User: The target is the terminase small subunit.

Target sequence: MRKKTELAWERQPGESEEAYEAFTDYYKNPKRSQKKTAKAVGKSEALIYRWSVRWHWSERAREYDNALVREDYLATIDEIRKMNRKQAVIGVLLQTKGVAALQKLKPEKLNAKELIQFLIQGTNIERRARLSDVSIQNKKKAQEESSTEYADDGLSAALETAAKKVWKQ

Starting minibinder: SKTKKAVKRKFKKSEKYEKEIQELEEKIEDNESSGGSGSETIKLRLQLSQVIDKLINLLVSLLFMIESS

Folding the sequences together gives this model.
């Protein structure tokens, strides 16, 4: 198992505490600029420019932005999966209640059409939740594999080939 | 009779949600088949799950009304 790779927005070997504090101000601000950072940390714009070039601030800040987007994407996937599980369970419950109500139907309570619709809609809710969960799980796996692609150049291609074999039927 | 009218109204509303769900499913299929972004697909699927929750709440309300009548 390889050691944890340092993240681009973490302090790098040889990066002084002072330079890193300035970089922290820079990359955490969505409306970042070297002028704002120079003012915020009390340093000249010339020094901030030299640090930004030496320590590759633009590239490291871009990687931070990409990580935030990826984190939001994965969190949304997790939210959808939780909803899918809940909806599948409730869909089954609606089906069960519909069947039980149809079995107890009294002539004076002519609600058969509505109860049949509960069966149809409950079945559709369960089916939709289960199919969405498969699609979402595939997207989660693809996102996680893409985020490790640079550390393992050949692995992404091998996984893509394996996925195609699984879905070929 | 008032209860049956309320059931009919809620049932028609459930048909509206079902139509919204179908439209979202079409958008998801269109986005995926046209090579659209995975981020857009995820946003559409979140919207789909949210409409399904509204449908569930409506159906649960309808179930209580039918069982109590």
């Amino acid at each position: 198992m390889r050691k944890k790779t340092e993240l681009a927005w973490e302090r790098q070997p040889g990066e002084s505490e002072e330079a890193y504090e300035a970089f922290t101000d820079y990359y955490k601000n969505p409306k970042r600029s070297q002028k704002k950072t120079a003012k915020a940390v009390g340093k000249s714009e010339a020094l901030i420019y030299r640090w930004s070039v030496r320590w590759h601030w633009s590239e490291r800040a871009r990687e931070y932005d990409n990580a935030l987007v990826r984190e939001d994407y994965l969190a949304t996937i997790d939210e959808i999966r939780k909803m899918n599980r809940k909806q599948a369970v409730i869909g089954v419950l609606l089906q069960t209640k519909g069947v039980a109500a149809l079995q107890k139907l009294k002539p004076e309570k002519l609600n058969a059409k509505e109860l049949i619709q509960f069966l149809i809609q409950g079945t559709n809710i369960e089916r939709r939740a289960r199919l969405s969960d498969v699609s979402i799980q595939n997207k989660k796996k693809a996102q996680e594999e893409s985020s490790t692609e640079y550390a393992d150049d050949g692995l992404s291609a091998a996984l893509e080939t394996a996925a195609k074999k699984v879905w070929k039927q | 009779s008032k209860t049956k009218k309320a059931v009919k109204r809620k049932f028609k509303k459930s048909e509206k949600y079902e139509k919204e769900i179908q439209e979202l499913e079409e958008k998801i299929e269109d986005n995926e088949s046209s090579g659209g972004s995975g981020s857009e697909t995820i946003k559409l699927r979140l919207q789909l799950s949210q409409v399904i929750d509204k449908l569930i709440n409506l159906l649960v309300s309808l179930l209580f009304m039918i069982e109590s009548s």

Advisor: All structures and binding effects discussed here are computed, not measured.

User: What does Ser39→Leu do in the binder's second helix?

Advisor: Predicted binding is stronger. Serine only grazes the target's Tyr73, whereas leucine rests against both that ring and Ala162. The larger nonpolar side chain probably covers surface that serine leaves exposed. This variant becomes the parent, the design on which further edits are made.

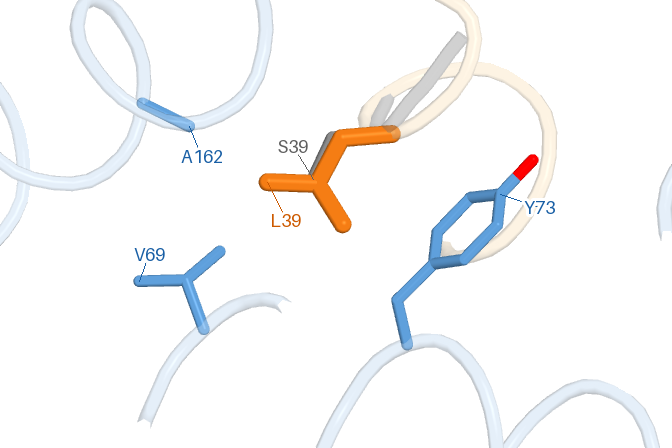
Ser39→Leu beside the target's Val69, Tyr73 and Ala162, with the old side chain gray, the new one orange and target residues blue. Only one of the repeated predictions is pictured each time, with dashes for its possible hydrogen bonds; a bond that most other predictions lack is treated as absent in the text.

User: And Asp53→Leu, further along that helix?

Advisor: Predicted binding is much weaker, so the parent stays. Aspartate forms a salt bridge with the target's Lys86 and a hydrogen bond to Gln87. Leucine's side chain can do neither, which likely explains the loss, though the variant cannot be placed reliably enough to describe its contacts.

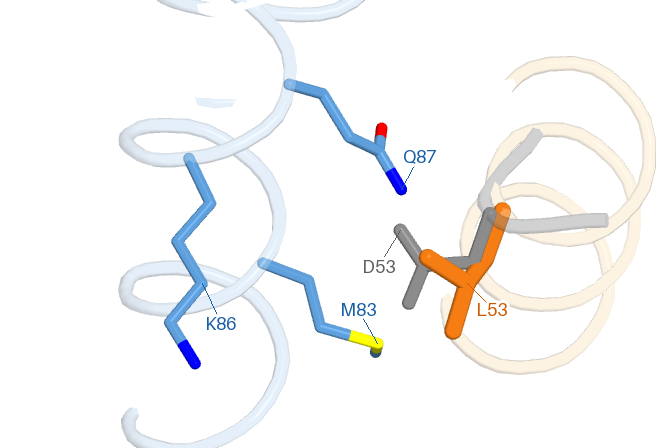
Asp53→Leu with the target's Met83, Lys86 and Gln87.

User: What about its neighbour, with Ile52→Trp?

Advisor: The prediction is essentially unchanged, and the edit is not kept. Isoleucine lies against the target's Gln87, Ile125 and Arg128, and tryptophan retains Ile125 and Arg128. The site seems to accommodate a large nonpolar ring without rewarding it.

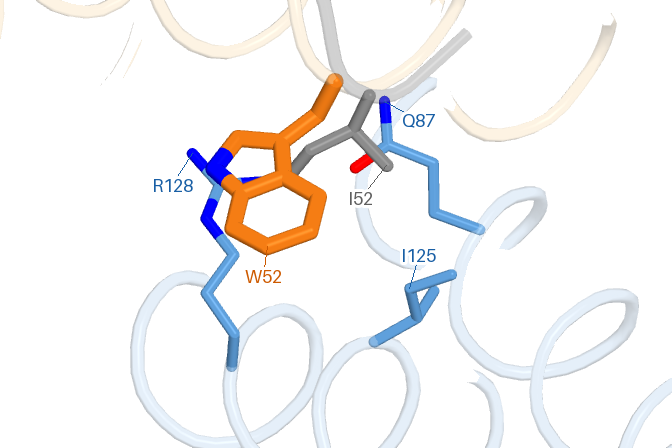
Ile52→Trp with the target's Gln87, Ile125 and Arg128.

User: How does Ser49→Ala fare, also in the second helix?

Advisor: It comes out level in the prediction, so serine stays. Both residues touch the target's Met83 and hydrogen-bond to Gln87 through a backbone interaction. The serine hydroxyl apparently contributes little.

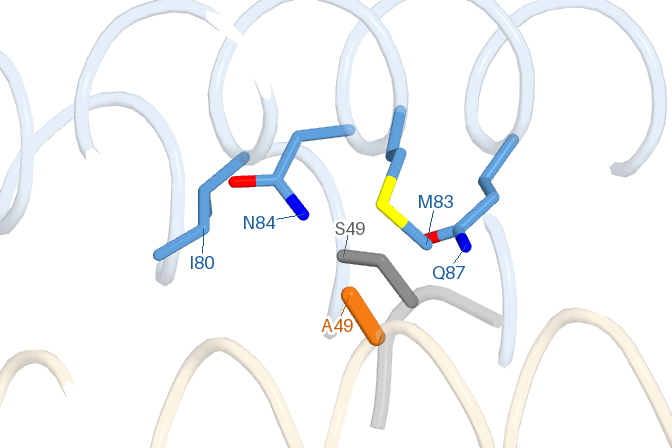
Ser49→Ala with the target's Ile80, Met83, Asn84 and Gln87.

User: What happens with Ile52→His?

Advisor: This variant comes out behind in the prediction and is dropped. Histidine keeps isoleucine's contact with the target's Arg128 but loses Gln87 and Ile125. Since tryptophan also gives up Gln87 at no evident cost, the likelier problem is losing the hydrophobic contact with Ile125, a poor partner for a polar ring.

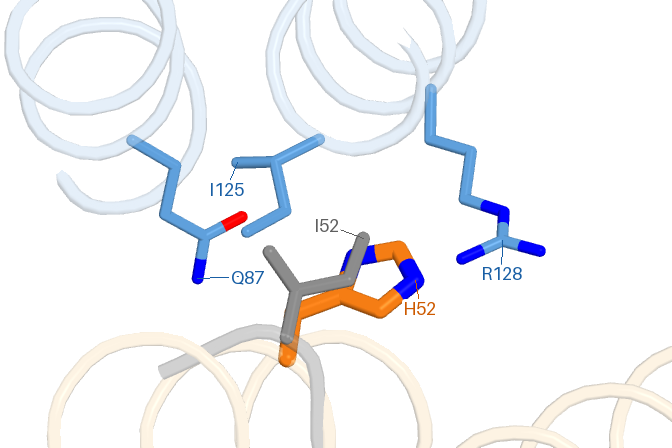
Ile52→His with the target's Gln87, Ile125 and Arg128.

User: And Ser1→His/Glu25→Asp/Ile42→Val/Leu46→Ala together?

Advisor: Predicted binding is weaker, and none is carried forward. The binder's first residue has no lasting contact either way. In the first helix, Asp25 keeps the salt bridge to the target's Arg128 but no longer lies along it. In the second, Val42 loses the target's Lys139, while Ala46 loses Thr76 and Glu79, keeping only Ile80. Shortening these side chains plausibly loosens the fit, but no single edit can be blamed.

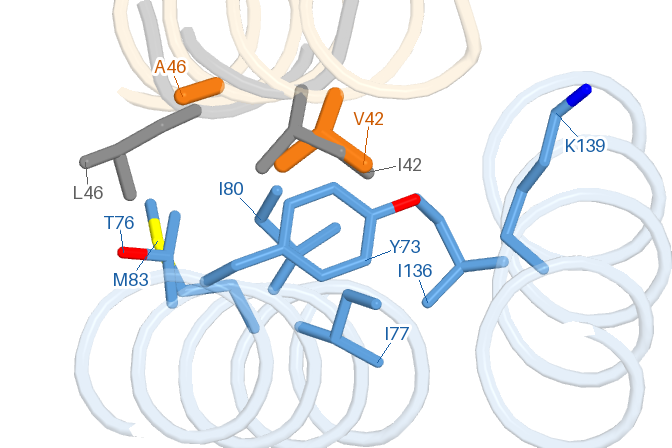
Ile42→Val/Leu46→Ala with target residues including Tyr73, Thr76, Ile80 and Lys139.

User: What does Glu15→Asn do in the first helix?

Advisor: It comes out ahead in the prediction and becomes the parent. Glutamate merely brushes the target's Gln121, while asparagine hydrogen-bonds to Gln117. A short, neutral amide can both donate and accept hydrogen bonds, which may suit these glutamines better.

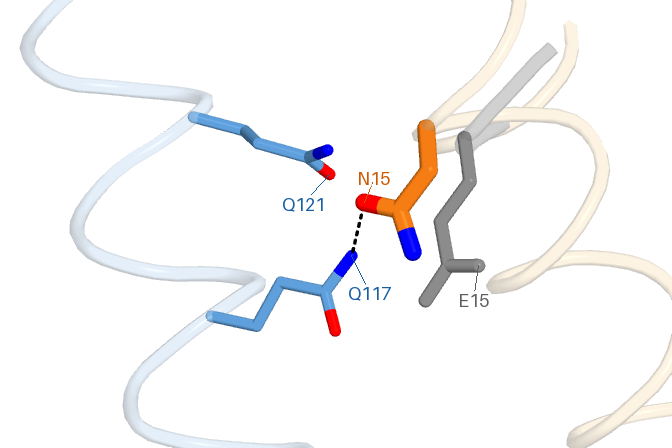
Glu15→Asn with the target's Gln117 and Gln121.

User: How about Ser37→Pro/Arg45→Gln?

Advisor: The pair gives stronger predicted binding and is carried forward. In the binder's connecting loop, Ser37 skims the target's Ala158, and proline has no consistent contact, though it may stiffen the loop. In the second helix, Arg45 hydrogen-bonds to the target's Ser135 and touches Ile136; glutamine hydrogen-bonds to Ser135 and Lys139. Removing a positive charge near that lysine could help. Salt bridges also appear from the binder's Glu32 to the target's Lys139, and from the binder's Lys43 to the target's Asp72. The shares of the two edits cannot be separated.

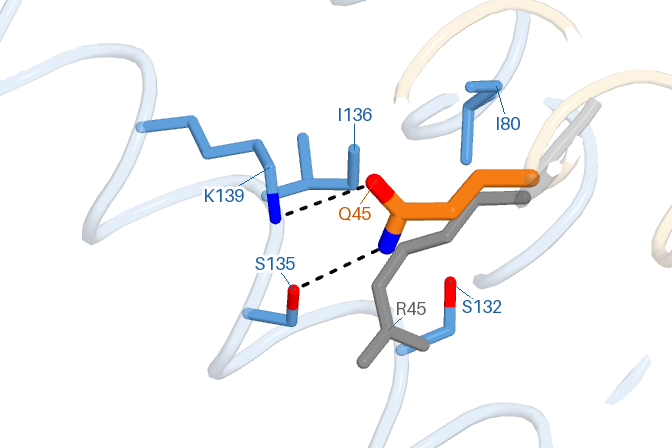
Arg45→Gln with target residues including Ser135, Ile136 and Lys139.

User: What comes of Val7→Tyr/Leu39→Lys, one in each helix?

Advisor: The variant falls behind in the prediction, leaving the parent in place. Tyr7 keeps valine's contact with the target's Leu110 and adds Lys109. Leu39 by now only grazes the target's Asp72 and Tyr73, and lysine is similarly loose beside Val69 and Tyr73. The binder's Lys43 loses its bonds to the target's Asp72 and Thr76. These contacts do not clearly show which edit is responsible.

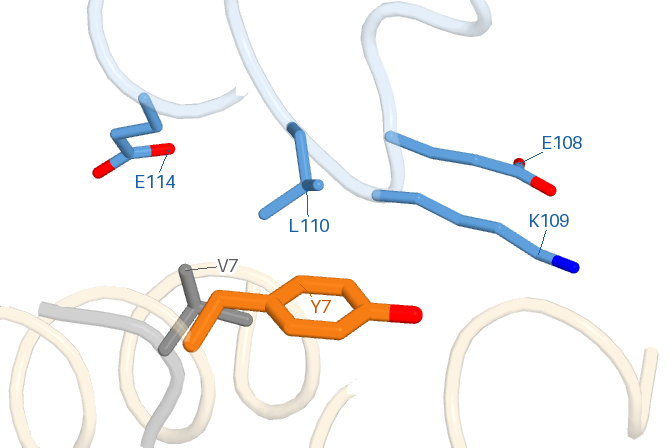
Val7→Tyr with the target's Glu108, Lys109, Leu110 and Glu114.

User: And Gly38→Leu, at the start of the second helix?

Advisor: Predicted binding hardly moves, and glycine stays. Both residues only brush the target's Tyr73, so the added hydrophobic bulk seems to find nothing to settle against.

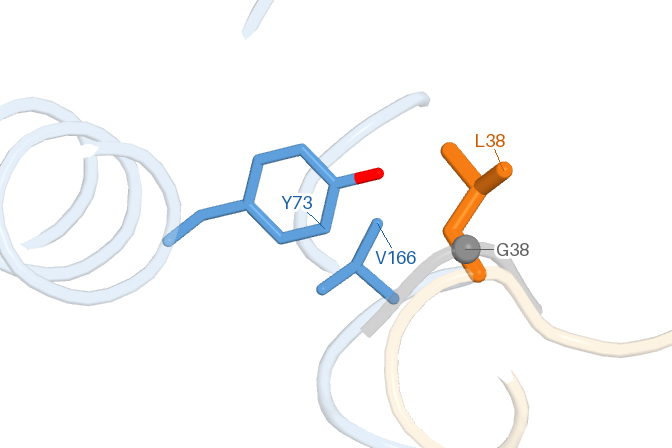
Gly38→Leu with the target's Tyr73 and Val166.

User: What about Glu67→Leu, at that helix's other end?

Advisor: Here predicted binding is weaker, and the edit is discarded. Glutamate lies against the target's Lys97 and forms a salt bridge with it, while leucine finds no regular partner. The lost charge pairing is the likely cause.

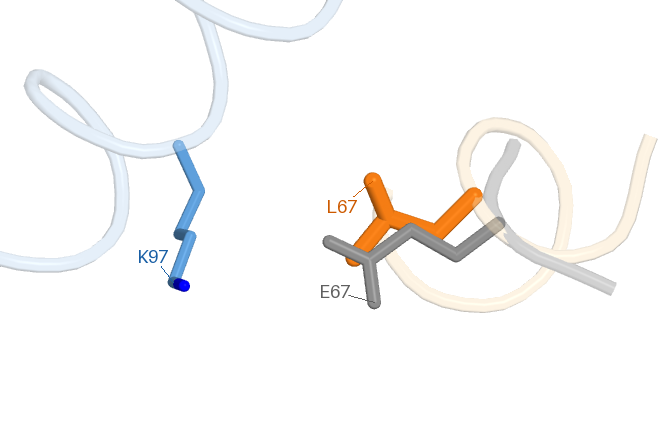
Glu67→Leu with the target's Lys97.

User: How does Gln50→Tyr/Ile66→Trp compare, both in the second helix?

Advisor: It is about even with the parent in the prediction and is not adopted. Tyr50 keeps glutamine's contact with the target's Met83 and adds a hydrogen bond to Glu79. Trp66 trades the target's Leu110 for Leu115 and Phe118. Meanwhile, the binder's Lys4 and Val7 lose contacts with the target loop spanning Pro107 to Leu110, so gains and losses may cancel.

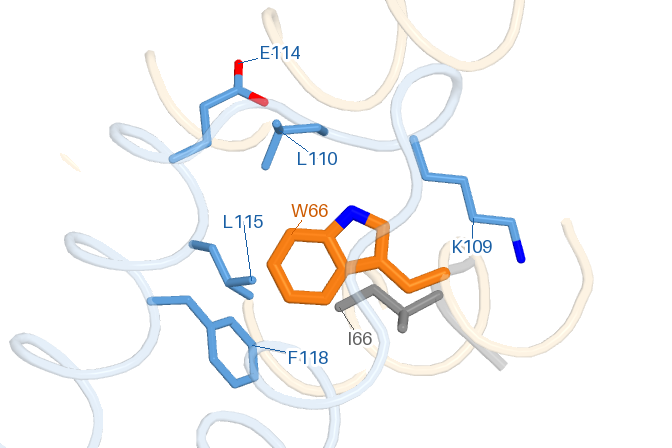
Ile66→Trp with target residues including Leu110, Leu115 and Phe118.

User: And Ser14→Asn/Gln45→Tyr?

Advisor: This variant comes out far behind in the prediction, so the parent stands. In the first helix, Asn14 touches the target's Gln121 but lacks serine's hydrogen bond to it. Tyr45 spreads across the target's Ser132, Ser135, Ile136 and Lys139, keeping the hydrogen bond to Ser135 but losing the one to Lys139. The binder's Lys4, Asn15 and Lys43 also lose polar links. Broader contact may come at the expense of fit elsewhere, though neither the size of the drop nor the edit behind it is clear.

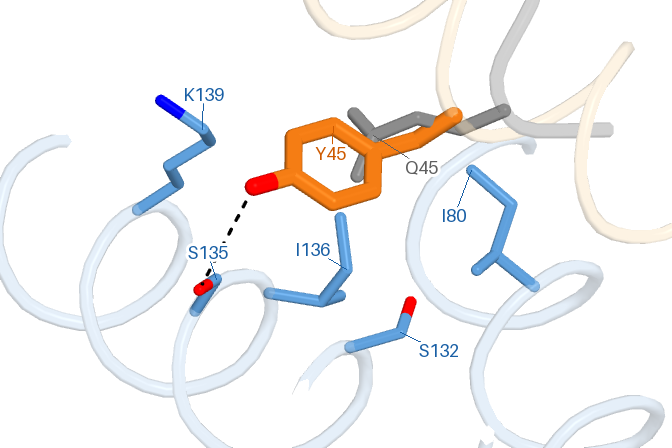
Gln45→Tyr with target residues including Ser132, Ser135, Ile136 and Lys139.

User: What does Gln50→Glu do alone?

Advisor: Predicted binding is much the same, and glutamine is retained. Glutamate gives up the contact with the target's Met83 and sits near the like-charged Glu79, while the binder's Lys43 loses its bonds to the target's Asp72 and Thr76. That looks unfavorable, and the contacts do not explain the lack of a penalty.

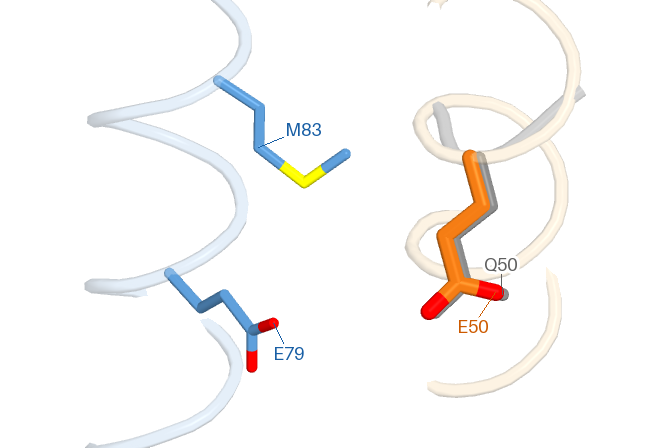
Gln50→Glu with the target's Glu79 and Met83.

User: What about Ser49→Asn?

Advisor: Predicted binding strengthens, making this the parent. Asparagine preserves serine's contact with the target's Met83 and the backbone hydrogen bond with Gln87, and adds side-chain hydrogen bonds to Asn84 and Gln87. Its amide seems to reach partners that neither serine nor alanine can. Nearby, the binder's Gln45 shifts from the target's Ser135 and Lys139 to Ile80 and Ser132.

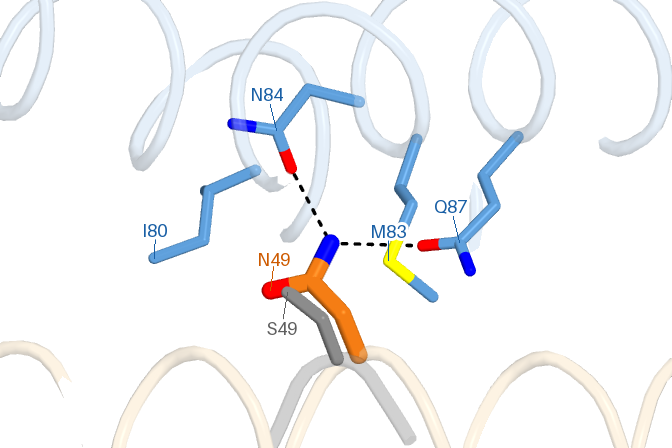
Ser49→Asn with the target's Ile80, Met83, Asn84 and Gln87.

User: How does Phe11→Tyr/Glu18→Arg fare in the first helix?

Advisor: It trails the parent in the prediction and is set aside. Phe11 nestles among the target's Leu110, Glu114, Gln117 and Phe118, but tyrosine keeps only Gln117. Arg18 forfeits glutamate's salt bridge to the target's Arg128 and just skims Gln117 and Gln121. The binder's Ser14 and Asn15 lose hydrogen bonds too. Either a hydroxyl in a partly nonpolar site or the reversed charge could be responsible.

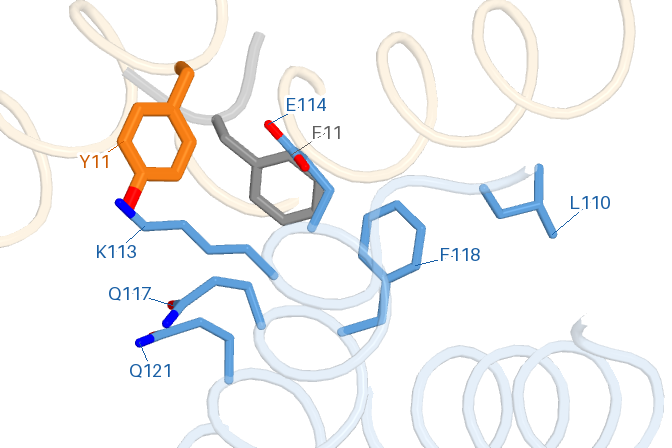
Phe11→Tyr with target residues including Leu110, Glu114, Gln117 and Phe118.

User: And Phe11→Met/Gly38→Pro/Ile42→Val/Leu62→Val?

Advisor: The combination comes out ahead in the prediction and is kept. Met11 lets go of the target's Leu110 but holds Glu114, Gln117 and Phe118, adding a backbone hydrogen bond with Gln117. Pro38 sits against the target's Tyr73, and Val62 against Phe118, where their predecessors made only glancing contact. Val42 loses the target's Ile77 but retains Tyr73, Thr76 and Lys139. The binder's Lys4, Val7 and Lys8 also gain contacts around the target's Leu110 and Glu114. A closer fit at both ends of the binder is a plausible reason, but no edit is isolated, and Val42 also appears in a variant that falls behind.

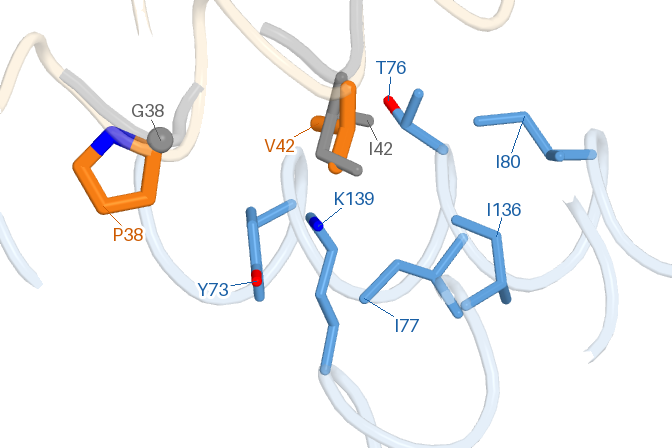
Gly38→Pro/Ile42→Val with target residues including Tyr73, Thr76, Ile77 and Lys139.

User: Which design is best overall, and what does this target want?

Advisor: The variant just described is best, with a confidently modelled interface and much stronger predicted binding than the start. It carries Phe11→Met/Glu15→Asn/Ser37→Pro/Gly38→Pro/Ser39→Leu/Ile42→Val/Arg45→Gln/Ser49→Asn/Leu62→Val.

Final sequence: SKTKKAVKRKMKKSNKYEKEIQELEEKIEDNESSGGPPLETVKLQLQLNQVIDKLINLLVSVLFMIESS

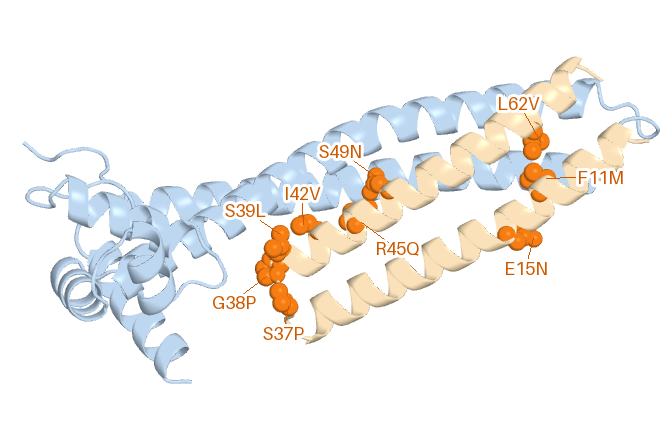
The whole final complex, with the target pale blue, the binder pale orange and side chains that differ from the start as orange spheres.

The predictions favor a nonpolar face along the binder's second helix. Pro38, Leu39, Val42 and Leu46 cover the target's surface from Tyr73 to Ile80. The binder's Ile52, Leu55 and Ile56 meet the target's Ile125, while its Leu59, Val62 and Leu63 join Met11 from the first helix around the target's Phe118. Several of these are never edited, so their importance is inferred from contacts alone.

Around that face, the predictions favor matched polar groups. Acidic side chains suit binder positions 53 and 67, opposite the target's Lys86 and Lys97, and probably positions 18 and 25, opposite Arg128. Asparagine suits binder position 15, facing the target's Gln117, and position 49, facing Asn84 and Gln87. Glutamine at binder position 45 has support only as part of a pair.

The predictions argue against replacing the binder's Asp53 or Glu67 with a hydrophobic residue, or putting a polar ring at position 52. Less certainly, since the edits come in groups, they disfavor tyrosine at 11 or 45, arginine at 18 and alanine at 46. Bulk alone earns no predicted gain at 38 or 52, so a new side chain is most promising where it reaches a target partner of matching chemistry.